# Reshaping a nanobody surface against a thioredoxin family protein

The target is a thioredoxin family protein from Clostridium, possibly one domain of it, and the binder is a nanobody. Residues are numbered sequentially along each chain.

Target: MMMKITASKEVENLINNEPISIVYFTGTTCMACDVIKEKVSEIIKGYPKVKMGIINGEEEVKLAADYSVFSLPLLILYVDGKESFRASRNFSVLEFTEILDRYYTMMEL

Starting nanobody, the first template: QVQLQESGGGLVQPGGSLRLSCAASGTIVSSTLMGWYRQAPGKERELVASINRRGRINYAESVEGRFTISRDNVKNTLYLQMNSLKPEDTAMYYCRDMLSGSWGQGTQVTVSS

Co-folded model of the target and the binder:
Amino acid sequence: MMMKITASKEVENLINNEPISIVYFTGTTCMACDVIKEKVSEIIKGYPKVKMGIINGEEEVKLAADYSVFSLPLLILYVDGKESFRASRNFSVLEFTEILDRYYTMMEL
Amino acid sequence: QVQLQESGGGLVQPGGSLRLSCAASGTIVSSTLMGWYRQAPGKERELVASINRRGRINYAESVEGRFTISRDNVKNTLYLQMNSLKPEDTAMYYCRDMLSGSWGQGTQVTVSS
Repeated sequence: MMMKITASKEVENLINNEPISIVYFTGTTCMACDVIKEKVSEIIKGYPKVKMGIINGEEEVKLAADYSVFSLPLLILYVDGKESFRASRNFSVLEFTEILDRYYTMMEL
Repeated sequence: QVQLQESGGGLVQPGGSLRLSCAASGTIVSSTLMGWYRQAPGKERELVASINRRGRINYAESVEGRFTISRDNVKNTLYLQMNSLKPEDTAMYYCRDMLSGSWGQGTQVTVSS
């Protein structure tokens, strides 16, 4: 499940109200960002308790800076309210899925 | 390159059963996230079952309890056992390596009322 986020409170609600969540910072002119977003979106269909929030880091510059996001795209995985993994555009889909699966299993979801 | 070949589709009456197979090459079915998708006429392709390398299985609500995904690591083959079939299960069924994004060509399942 994906949702567009434009405010800090929405990010906090996602991270704190979901056992596992993804915060994805993207840009409006970034074609690679859309490809990565779609790939992650398909992967999380195998993990239905995972929620994903999408933030335009070109528009929400302060929000991106607040989360130490200094290049786009950036994917951040949160588990039980804490950051467990972050990756730039060169991330390994296999590595991401392994990390996600490990936490999903540990939390008995 | 990943190659996926589905088989086992056919015509079956409501309440019947079918077992779909997906033979894989260029990937190992136990080393990735594998899924069965289906596409009914006029609808979007939807995930109905998935299994990852650790054996975690997920089902769509519409098929849970009736469909069983499994794999044979020796034959490098993914299976979908479909029981208690309903007319609404009529669709083209596709095997997918969800990490690489590769699709099979599909196999038709038709459940006639």

Structures and binding outcomes alike are computed here; none has been measured.

## 1. Position 33 in CDR1

What happens if L becomes I at position 33 of the nanobody, where the side chain rests against the target's I43?

The variant is predicted to bind more weakly, so the template stays as it is. L33 makes a greasy contact with I43, on a target helix. With I33 the model settles on no reliable placement, so the new contacts cannot be read. Both side chains are nonpolar and equal in size, so the difference probably lies in shape.

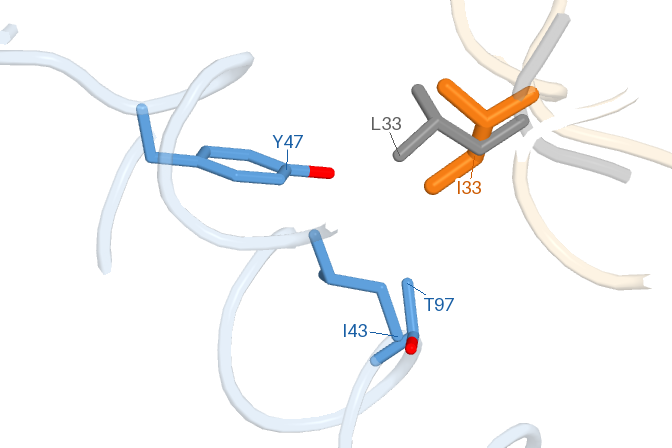
Close-up of L to I at position 33, with the old side chain gray, the new one orange and the target's I43, Y47 and T97 blue. The close-ups each come from a single predicted structure, whose polar contacts are dashed; the discussion ignores those that don't recur across predictions.

## 2. Position 58 in CDR2

N58 of the nanobody sits against P48, in a target loop. What does a swap from N to T at position 58 do?

The predicted effect is negative, and N58 is kept. The contact with P48 can no longer be traced, because the variant's pose is uncertain. One possible reason is that threonine lacks asparagine's amide group, which may suit this polar edge of the site.

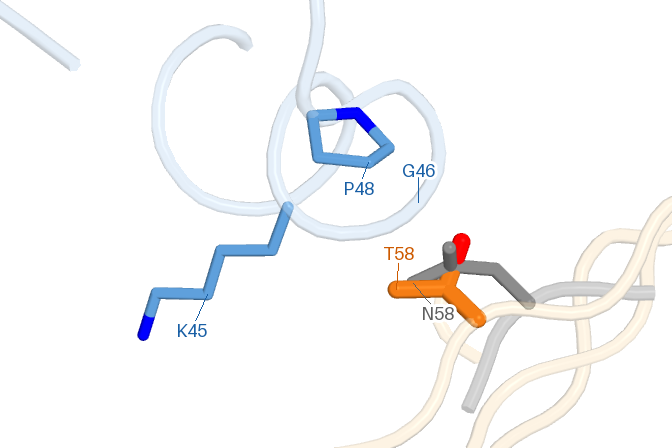
Close-up of N to T at position 58, with the target's K45, G46 and P48.

## 3. Positions 50, 54 and 58 in CDR2

Can CDR2 take three swaps at once: S to D at position 50, R to P at position 54 and N to D at position 58?

Computed binding goes down, and the template is unchanged. In the template, S50 only grazes the target's G46, R54 forms a salt bridge with the target's D101, and N58 rests on P48. None of these can be confirmed in the variant. Losing the positive charge opposite D101 is a likely cost, but the swaps came together and their shares cannot be separated.

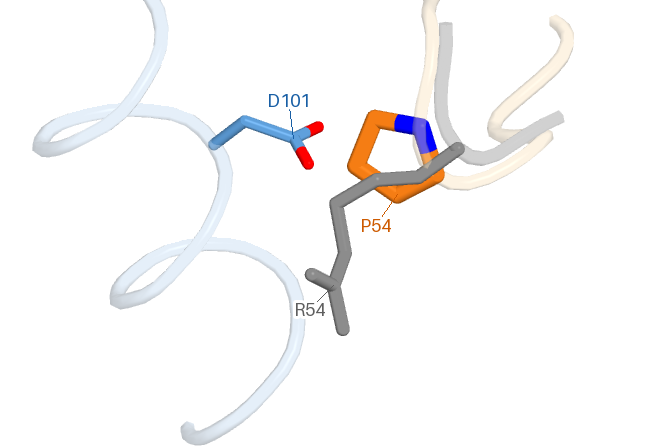
Close-up of R to P at position 54, with the variant laid onto the earlier design's pose and the target's D101 shown.

## 4. Position 50 alone

What if only S to D at position 50 is made, leaving R54 and N58 in place?

This variant also scores below the template, which carries on unchanged. The small S50 lies lightly against G46 on the target, and no dependable pose shows where D50 goes. Aspartate is bulkier and charged, which may not suit a spot this close to the target.

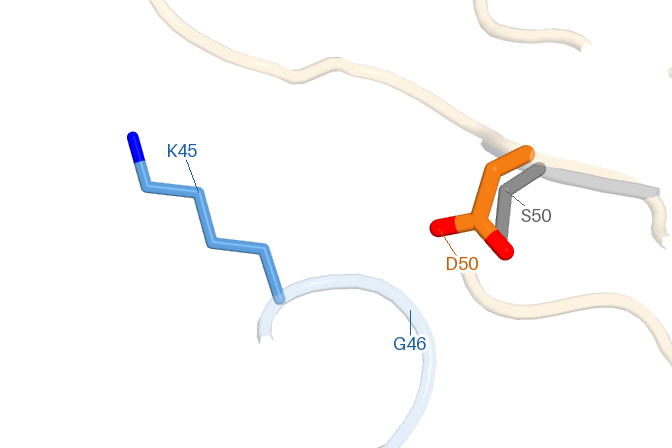
Close-up of S to D at position 50, with the target's K45 and G46.

## 5. Position 53 in CDR2

R53 of the nanobody both lies against the target's E98 and pairs with its charge. What follows from R to M at position 53?

The variant is predicted to bind much more tightly, and M53 joins the template. The salt bridge with E98 is gone; in its place, M53 makes light contact with Y47, L94, T97 and E98 of the target. A flexible, uncharged side chain may fit this mixed surface better than arginine does, although such light contacts hardly account for so large a gain.

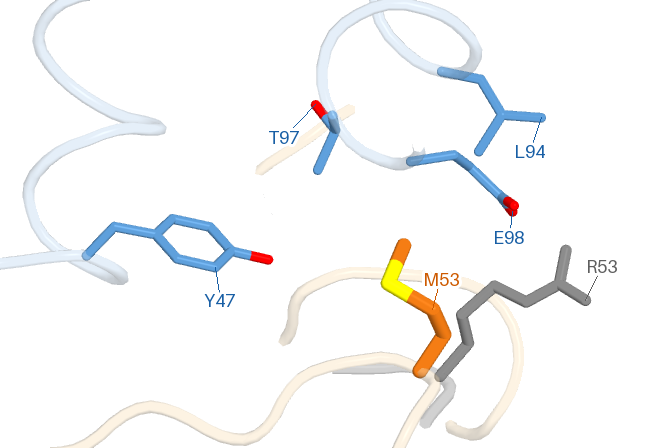
Close-up of R to M at position 53, with the target's Y47, L94, T97 and E98.

## 6. Position 33, with M53 in place

Does L to I at position 33 fare differently now that the template carries M53?

It is again predicted to be damaging, and L33 stays. This time the pose is readable: I33 keeps the contact with the target's I43 and adds one with T97. On contacts alone the variant looks at least as good, so they do not explain the result.

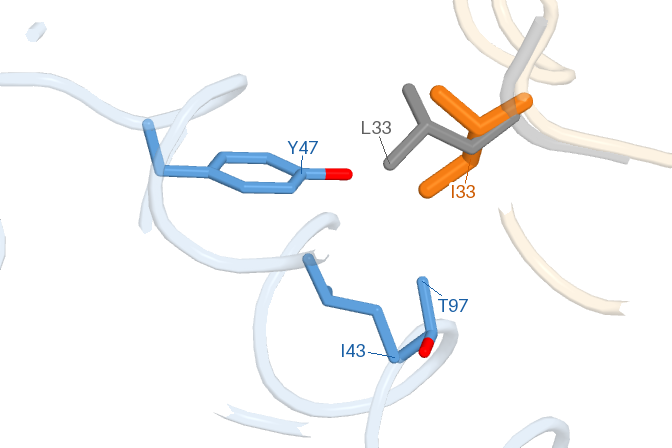
Close-up of L to I at position 33 in the M53 template, with the target's I43, Y47 and T97.

## 7. Positions 52, 56 and 99

What becomes of the nanobody with N to F at position 52 and R to K at position 56, both in CDR2, plus L to I at position 99 in CDR3?

Computed binding drops sharply, and none of the three is carried forward. In the starting design N52 hydrogen-bonds to the target's Y47 and D101. In the current template R56 lies on Y104, and L99 nestles among I43, V93 and T97. The variant has no trustworthy pose. Phenylalanine cannot replace asparagine's hydrogen bonds, which may be part of the loss, but the trial does not isolate any one swap.

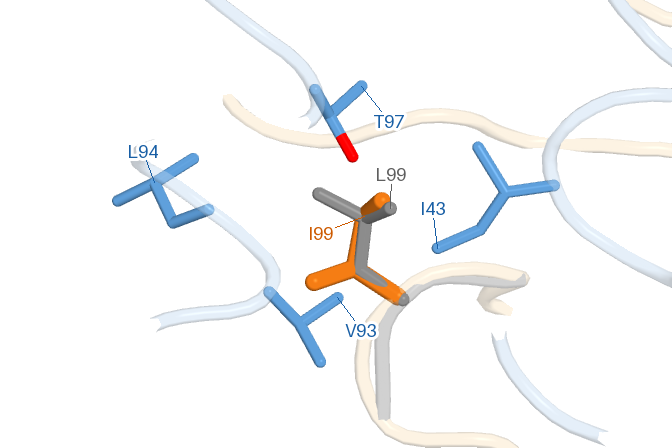
Close-up of L to I at position 99, with the variant laid onto the earlier design's pose and the target's I43, V93, L94 and T97 shown.

## 8. Position 56 in CDR2

Would a large aromatic ring serve in place of arginine, with R to W at position 56?

It scores far below the template, so R56 remains. R56 rests on the target's Y104, whereas W56 rests on the neighboring T105. Tryptophan brings bulk but no positive charge, and this side of the target carries the acidic D101, so the missing charge may matter.

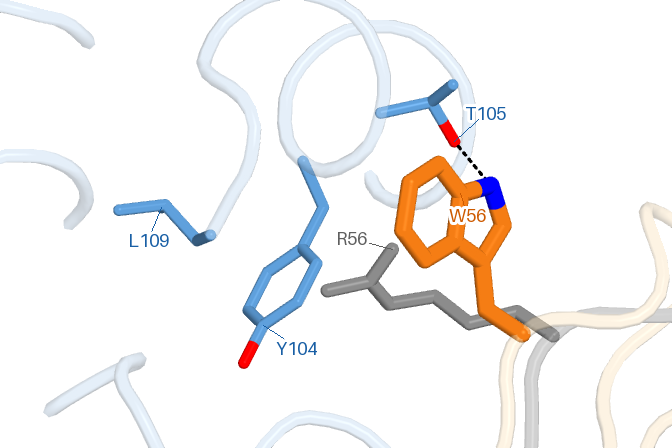
Close-up of R to W at position 56, with the target's Y104, T105 and L109.

## 9. A charge at position 33

What does L to D at position 33 do to the patch facing the target's I43?

The predicted effect is strongly negative, and L33 is retained. The nonpolar contact with I43 is replaced by nothing that can be read with confidence. An acidic side chain is a poor partner for a greasy isoleucine, which probably explains much of the loss.

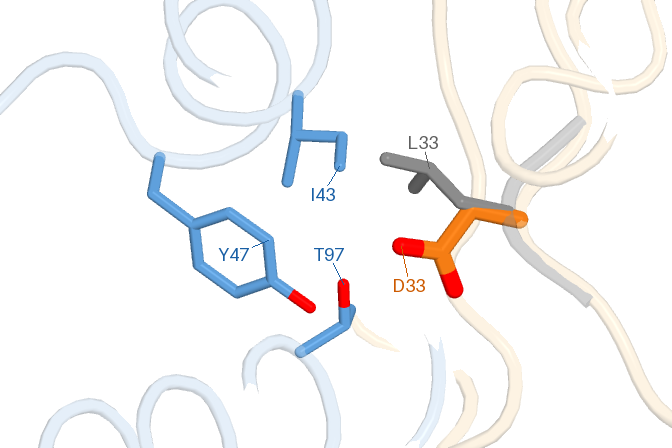
Close-up of L to D at position 33, with the variant laid onto the earlier design's pose and the target's I43, Y47 and T97 shown.

## 10. Positions 31, 58 and 99

How does the nanobody respond to S to Q at position 31 in CDR1, N to L at position 58 in CDR2 and L to Q at position 99 in CDR3?

The combination is predicted to be badly damaging, and the template holds. S31 has no steady contact with the target. N58 lies on P48 and its side chain hydrogen-bonds to the backbone of G46, while L99 packs among I43, V93 and T97. The variant's pose is unclear. Leucine cannot make asparagine's hydrogen bond, and glutamine is polar where L99 met mostly nonpolar residues; either could contribute.

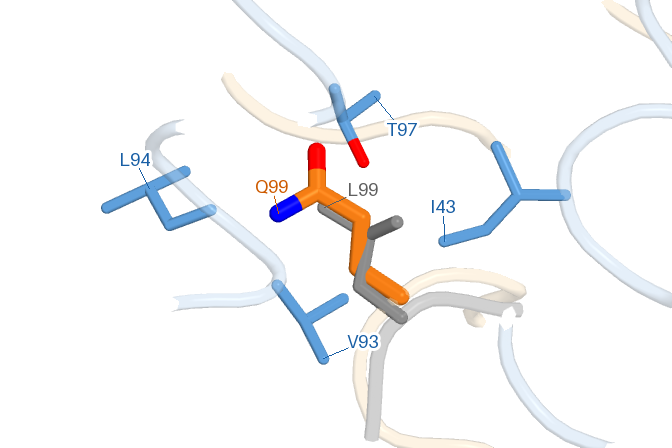
Close-up of L to Q at position 99, with the target's I43, V93, L94 and T97.

## 11. Positions 33, 50 and 96

What if L to F at position 33, S to N at position 50 and R to I at position 96 are made together?

The variant is predicted to bind far more weakly, and all three swaps are dropped. L33 touches I43, S50 brushes G46, and R96, in CDR3, forms a salt bridge with the target's E42. No reliable contacts replace them. Isoleucine has no charge to offer E42, a plausible part of the cost, though the two larger side chains may also contribute.

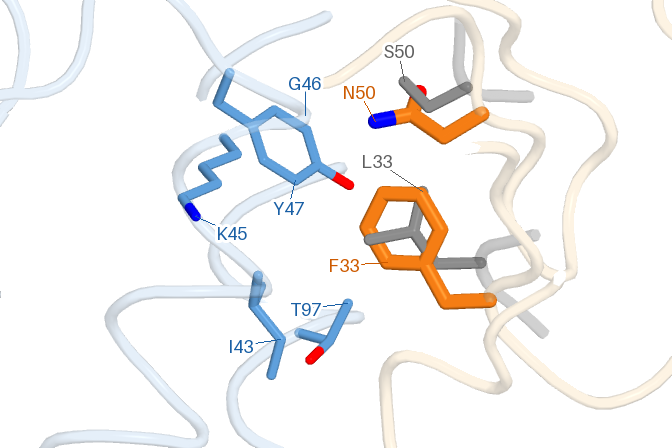
Close-up of L to F at position 33 and S to N at position 50, with the target's I43, K45, G46, Y47 and T97.

## 12. A smaller ring at position 56

Does R to Y at position 56 offer a workable aromatic alternative?

Computed binding goes down, and R56 stays. Y56 keeps the contact with the target's Y104, reaches L109 as well, and its side chain hydrogen-bonds to the backbone of L109. The visible contacts therefore look richer, yet the prediction is poorer. As with tryptophan, the loss of arginine's positive charge is a possible reason.

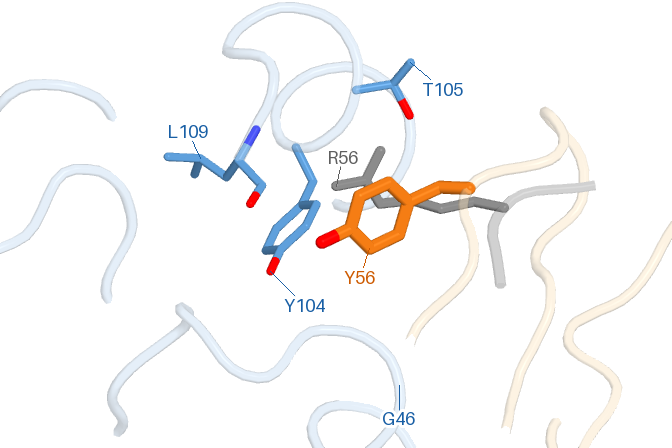
Close-up of R to Y at position 56, with the target's G46, Y104, T105 and L109.

## 13. Positions 32, 54 and 99

What is the joint effect of T to S at position 32 in CDR1, R to L at position 54 in CDR2 and L to M at position 99 in CDR3?

The variant scores above the template, and all three swaps are carried forward. Position 32 has no steady target contact before or after. R54 pairs with D101 but also sits near the like-charged R102 of the target; L54 instead packs against T97, E98 and D101. M99 gives up V93 and T97, keeps I43 and gains K39.

The whole pose shifts too. L33 now meets E42, M53 packs on T97 and R56 on Y47, while Y37 loses its hydrogen bond to E42, L47 its contact with K45, and N52 its hydrogen bond to D101. Relief from the repulsion near R102 may help, but no single swap can be credited.

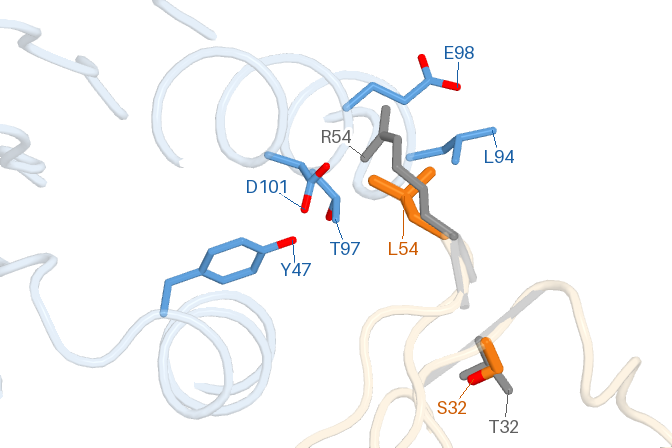
Close-up of R to L at position 54 and T to S at position 32, with the old binder laid onto the new pose and the target's Y47, L94, T97, E98 and D101 shown.

## 14. Positions 33, 56 and 58

In the shifted pose, what do L to Y at position 33, R to Y at position 56 and N to I at position 58 do together?

The predicted effect is strongly negative, and the template is kept. L33 lies against E42. R56 forms a salt bridge with D101, packs on Y47 and hydrogen-bonds to Y47 and T105. N58 packs on G46, and its side chain hydrogen-bonds to that residue's backbone. The variant's own contacts are too uncertain to read. Losing the charge opposite D101 is a likely contributor, but the three swaps are not separated.

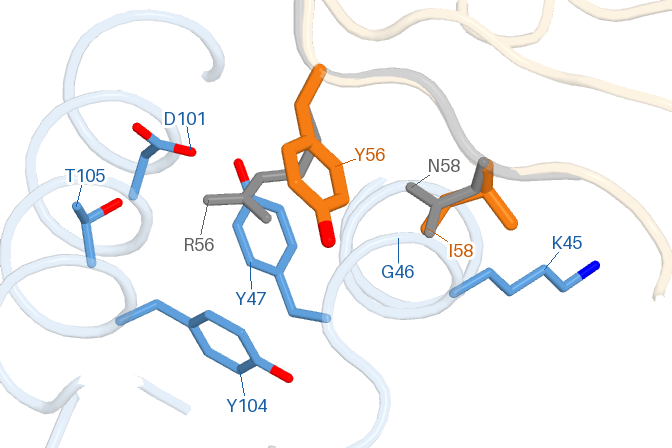
Close-up of R to Y at position 56 and N to I at position 58, with the variant laid onto the earlier design's pose and the target's K45, G46, Y47, D101, Y104 and T105 shown.

## 15. Position 33 in the shifted pose

The setting around position 33 has changed. How does L to I at position 33 perform here?

It is predicted to be advantageous, and I33 enters the template. L33 had been resting on the acidic E42; I33 packs on I43 instead, while the nanobody's M99 moves from I43 to E42. Pairing one nonpolar side chain with another probably helps. The same swap was unfavorable in both earlier templates, so its value seems to depend on the surroundings.

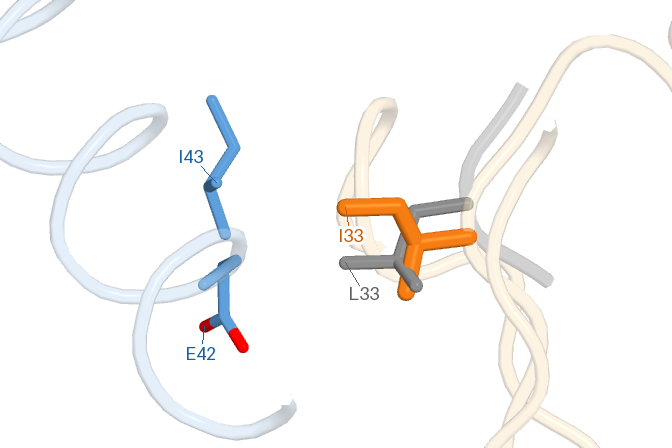
Close-up of L to I at position 33 in the shifted pose, with the target's E42 and I43.

## 16. Position 54 in CDR2

Can proline take leucine's place, with L to P at position 54?

The variant is predicted to bind more weakly, so L54 stays. P54 touches the same target residues, T97, E98 and D101. Elsewhere, I33 gains E42 and M53 gains I43 and L94, but R96 loses its salt bridge with E42, along with its closeness to the like-charged K45. That lost charge pair may account for the drop.

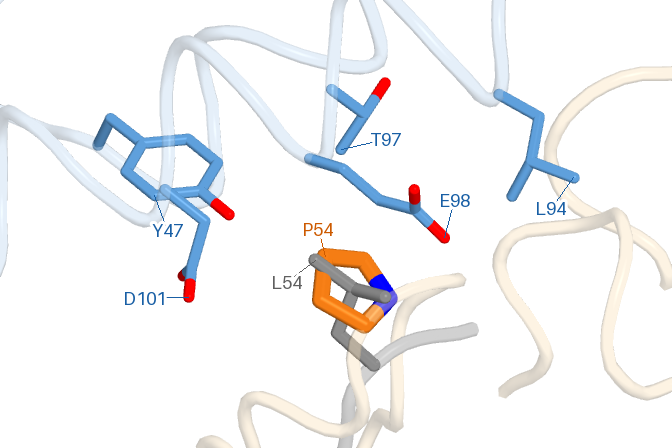
Close-up of L to P at position 54, with the target's Y47, L94, T97, E98 and D101.

## 17. Positions 53, 54 and 96

What happens with M to F at position 53, L to K at position 54 and R to K at position 96?

Computed binding falls a long way, and the template is untouched. M53 packs on T97, L54 on T97, E98 and D101, and R96 pairs with E42 while sitting near K45. None of this can be traced in the variant. Lysine keeps the positive charge at position 96, so charge alone does not explain the result, and the trial cannot say which swap does the harm.

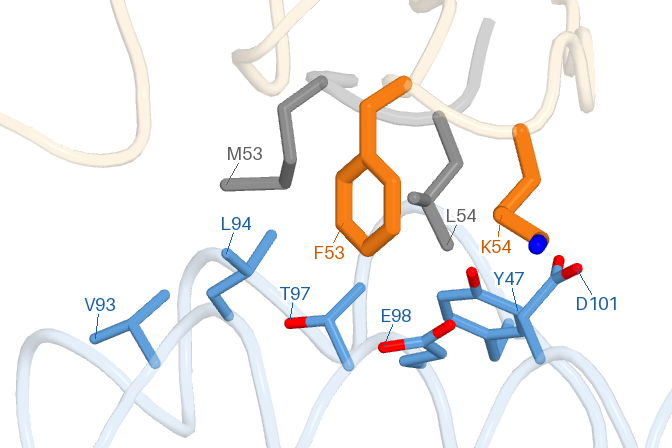
Close-up of L to K at position 54 and M to F at position 53, with the target's Y47, V93, L94, T97, E98 and D101.

## 18. A nonpolar side chain at position 56

What if the arginine gives way to a plain nonpolar residue, R to L at position 56?

This is predicted to be severely damaging, and R56 is retained. R56 packs on Y47, forms a salt bridge with D101 and hydrogen-bonds to T105. Leucine can supply neither the charge nor the hydrogen bond, which is probably why the variant suffers, although its pose is not settled.

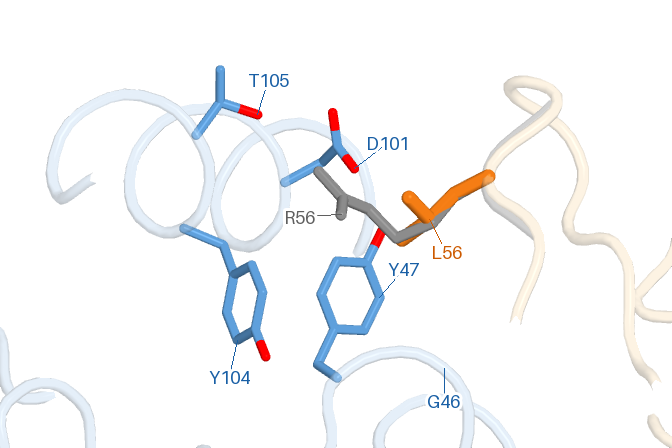
Close-up of R to L at position 56, with the variant laid onto the earlier design's pose and the target's G46, Y47, D101, Y104 and T105 shown.

## 19. A polar ring at position 33

Does I to H at position 33 improve on the contact with I43?

It scores below the template, and I33 stays. H33 still packs on I43 and its side chain hydrogen-bonds to the backbone of E42, while M99 regains I43. The added contacts do not bring stronger predicted binding; a polar ring may simply suit this nonpolar patch less well.

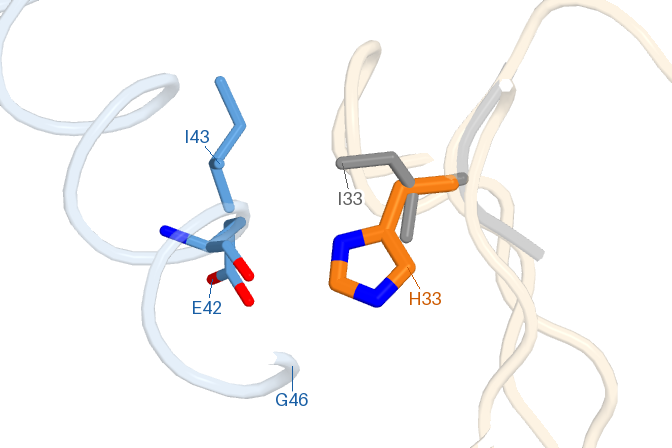
Close-up of I to H at position 33, with the target's E42, I43 and G46.

## The resulting design

The overall best is the template from trial 15, which differs from the start by L to I at position 33, T to S at 32, R to M at 53, R to L at 54 and L to M at 99. It is predicted to bind far more tightly than the starting nanobody.

Final nanobody: QVQLQESGGGLVQPGGSLRLSCAASGTIVSSSIMGWYRQAPGKERELVASINMLGRINYAESVEGRFTISRDNVKNTLYLQMNSLKPEDTAMYYCRDMMSGSWGQGTQVTVSS

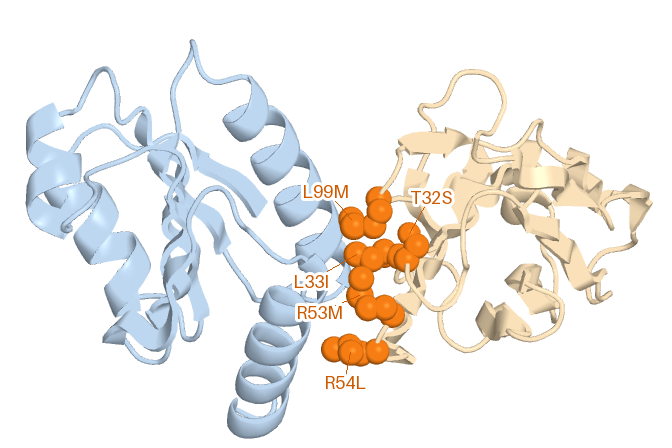
The whole final complex, with the target pale blue, the binder pale orange and the side chains that differ from the start as orange spheres.

## What this target wants from a binder

The predictions favor a nanobody that puts nonpolar side chains over the middle of the site and keeps positive charge for selected acidic residues.

Position 33 faces the target's I43 and calls for a compact nonpolar side chain. Leucine suits the earlier pose and isoleucine the later one; aspartate and histidine both score lower, and the larger rings fail only in combinations. Position 53 favors methionine over arginine, even at the price of a salt bridge with E98. At position 54, leucine against T97, E98 and D101 is preferred to proline, while its advantage over arginine was seen only alongside other swaps.

Arginine at position 56 is the clearest requirement: tryptophan, tyrosine and leucine each lower the prediction on their own. In the final model it pairs with D101. R96, paired with E42, also looks worth keeping, though its replacements were tried only in company.

Near G46 and P48, the predictions favor a small serine at position 50 and asparagine at 58. N52, which hydrogen-bonds to Y47, and M99, which rests on E42, belong to the best design, but their own contributions remain unisolated.

What to avoid is an acidic group at position 33 or 50, the loss of arginine at 56, and the assumption that more contacts mean better predicted binding. It also pays to retest a swap once the pose has moved, as position 33 shows.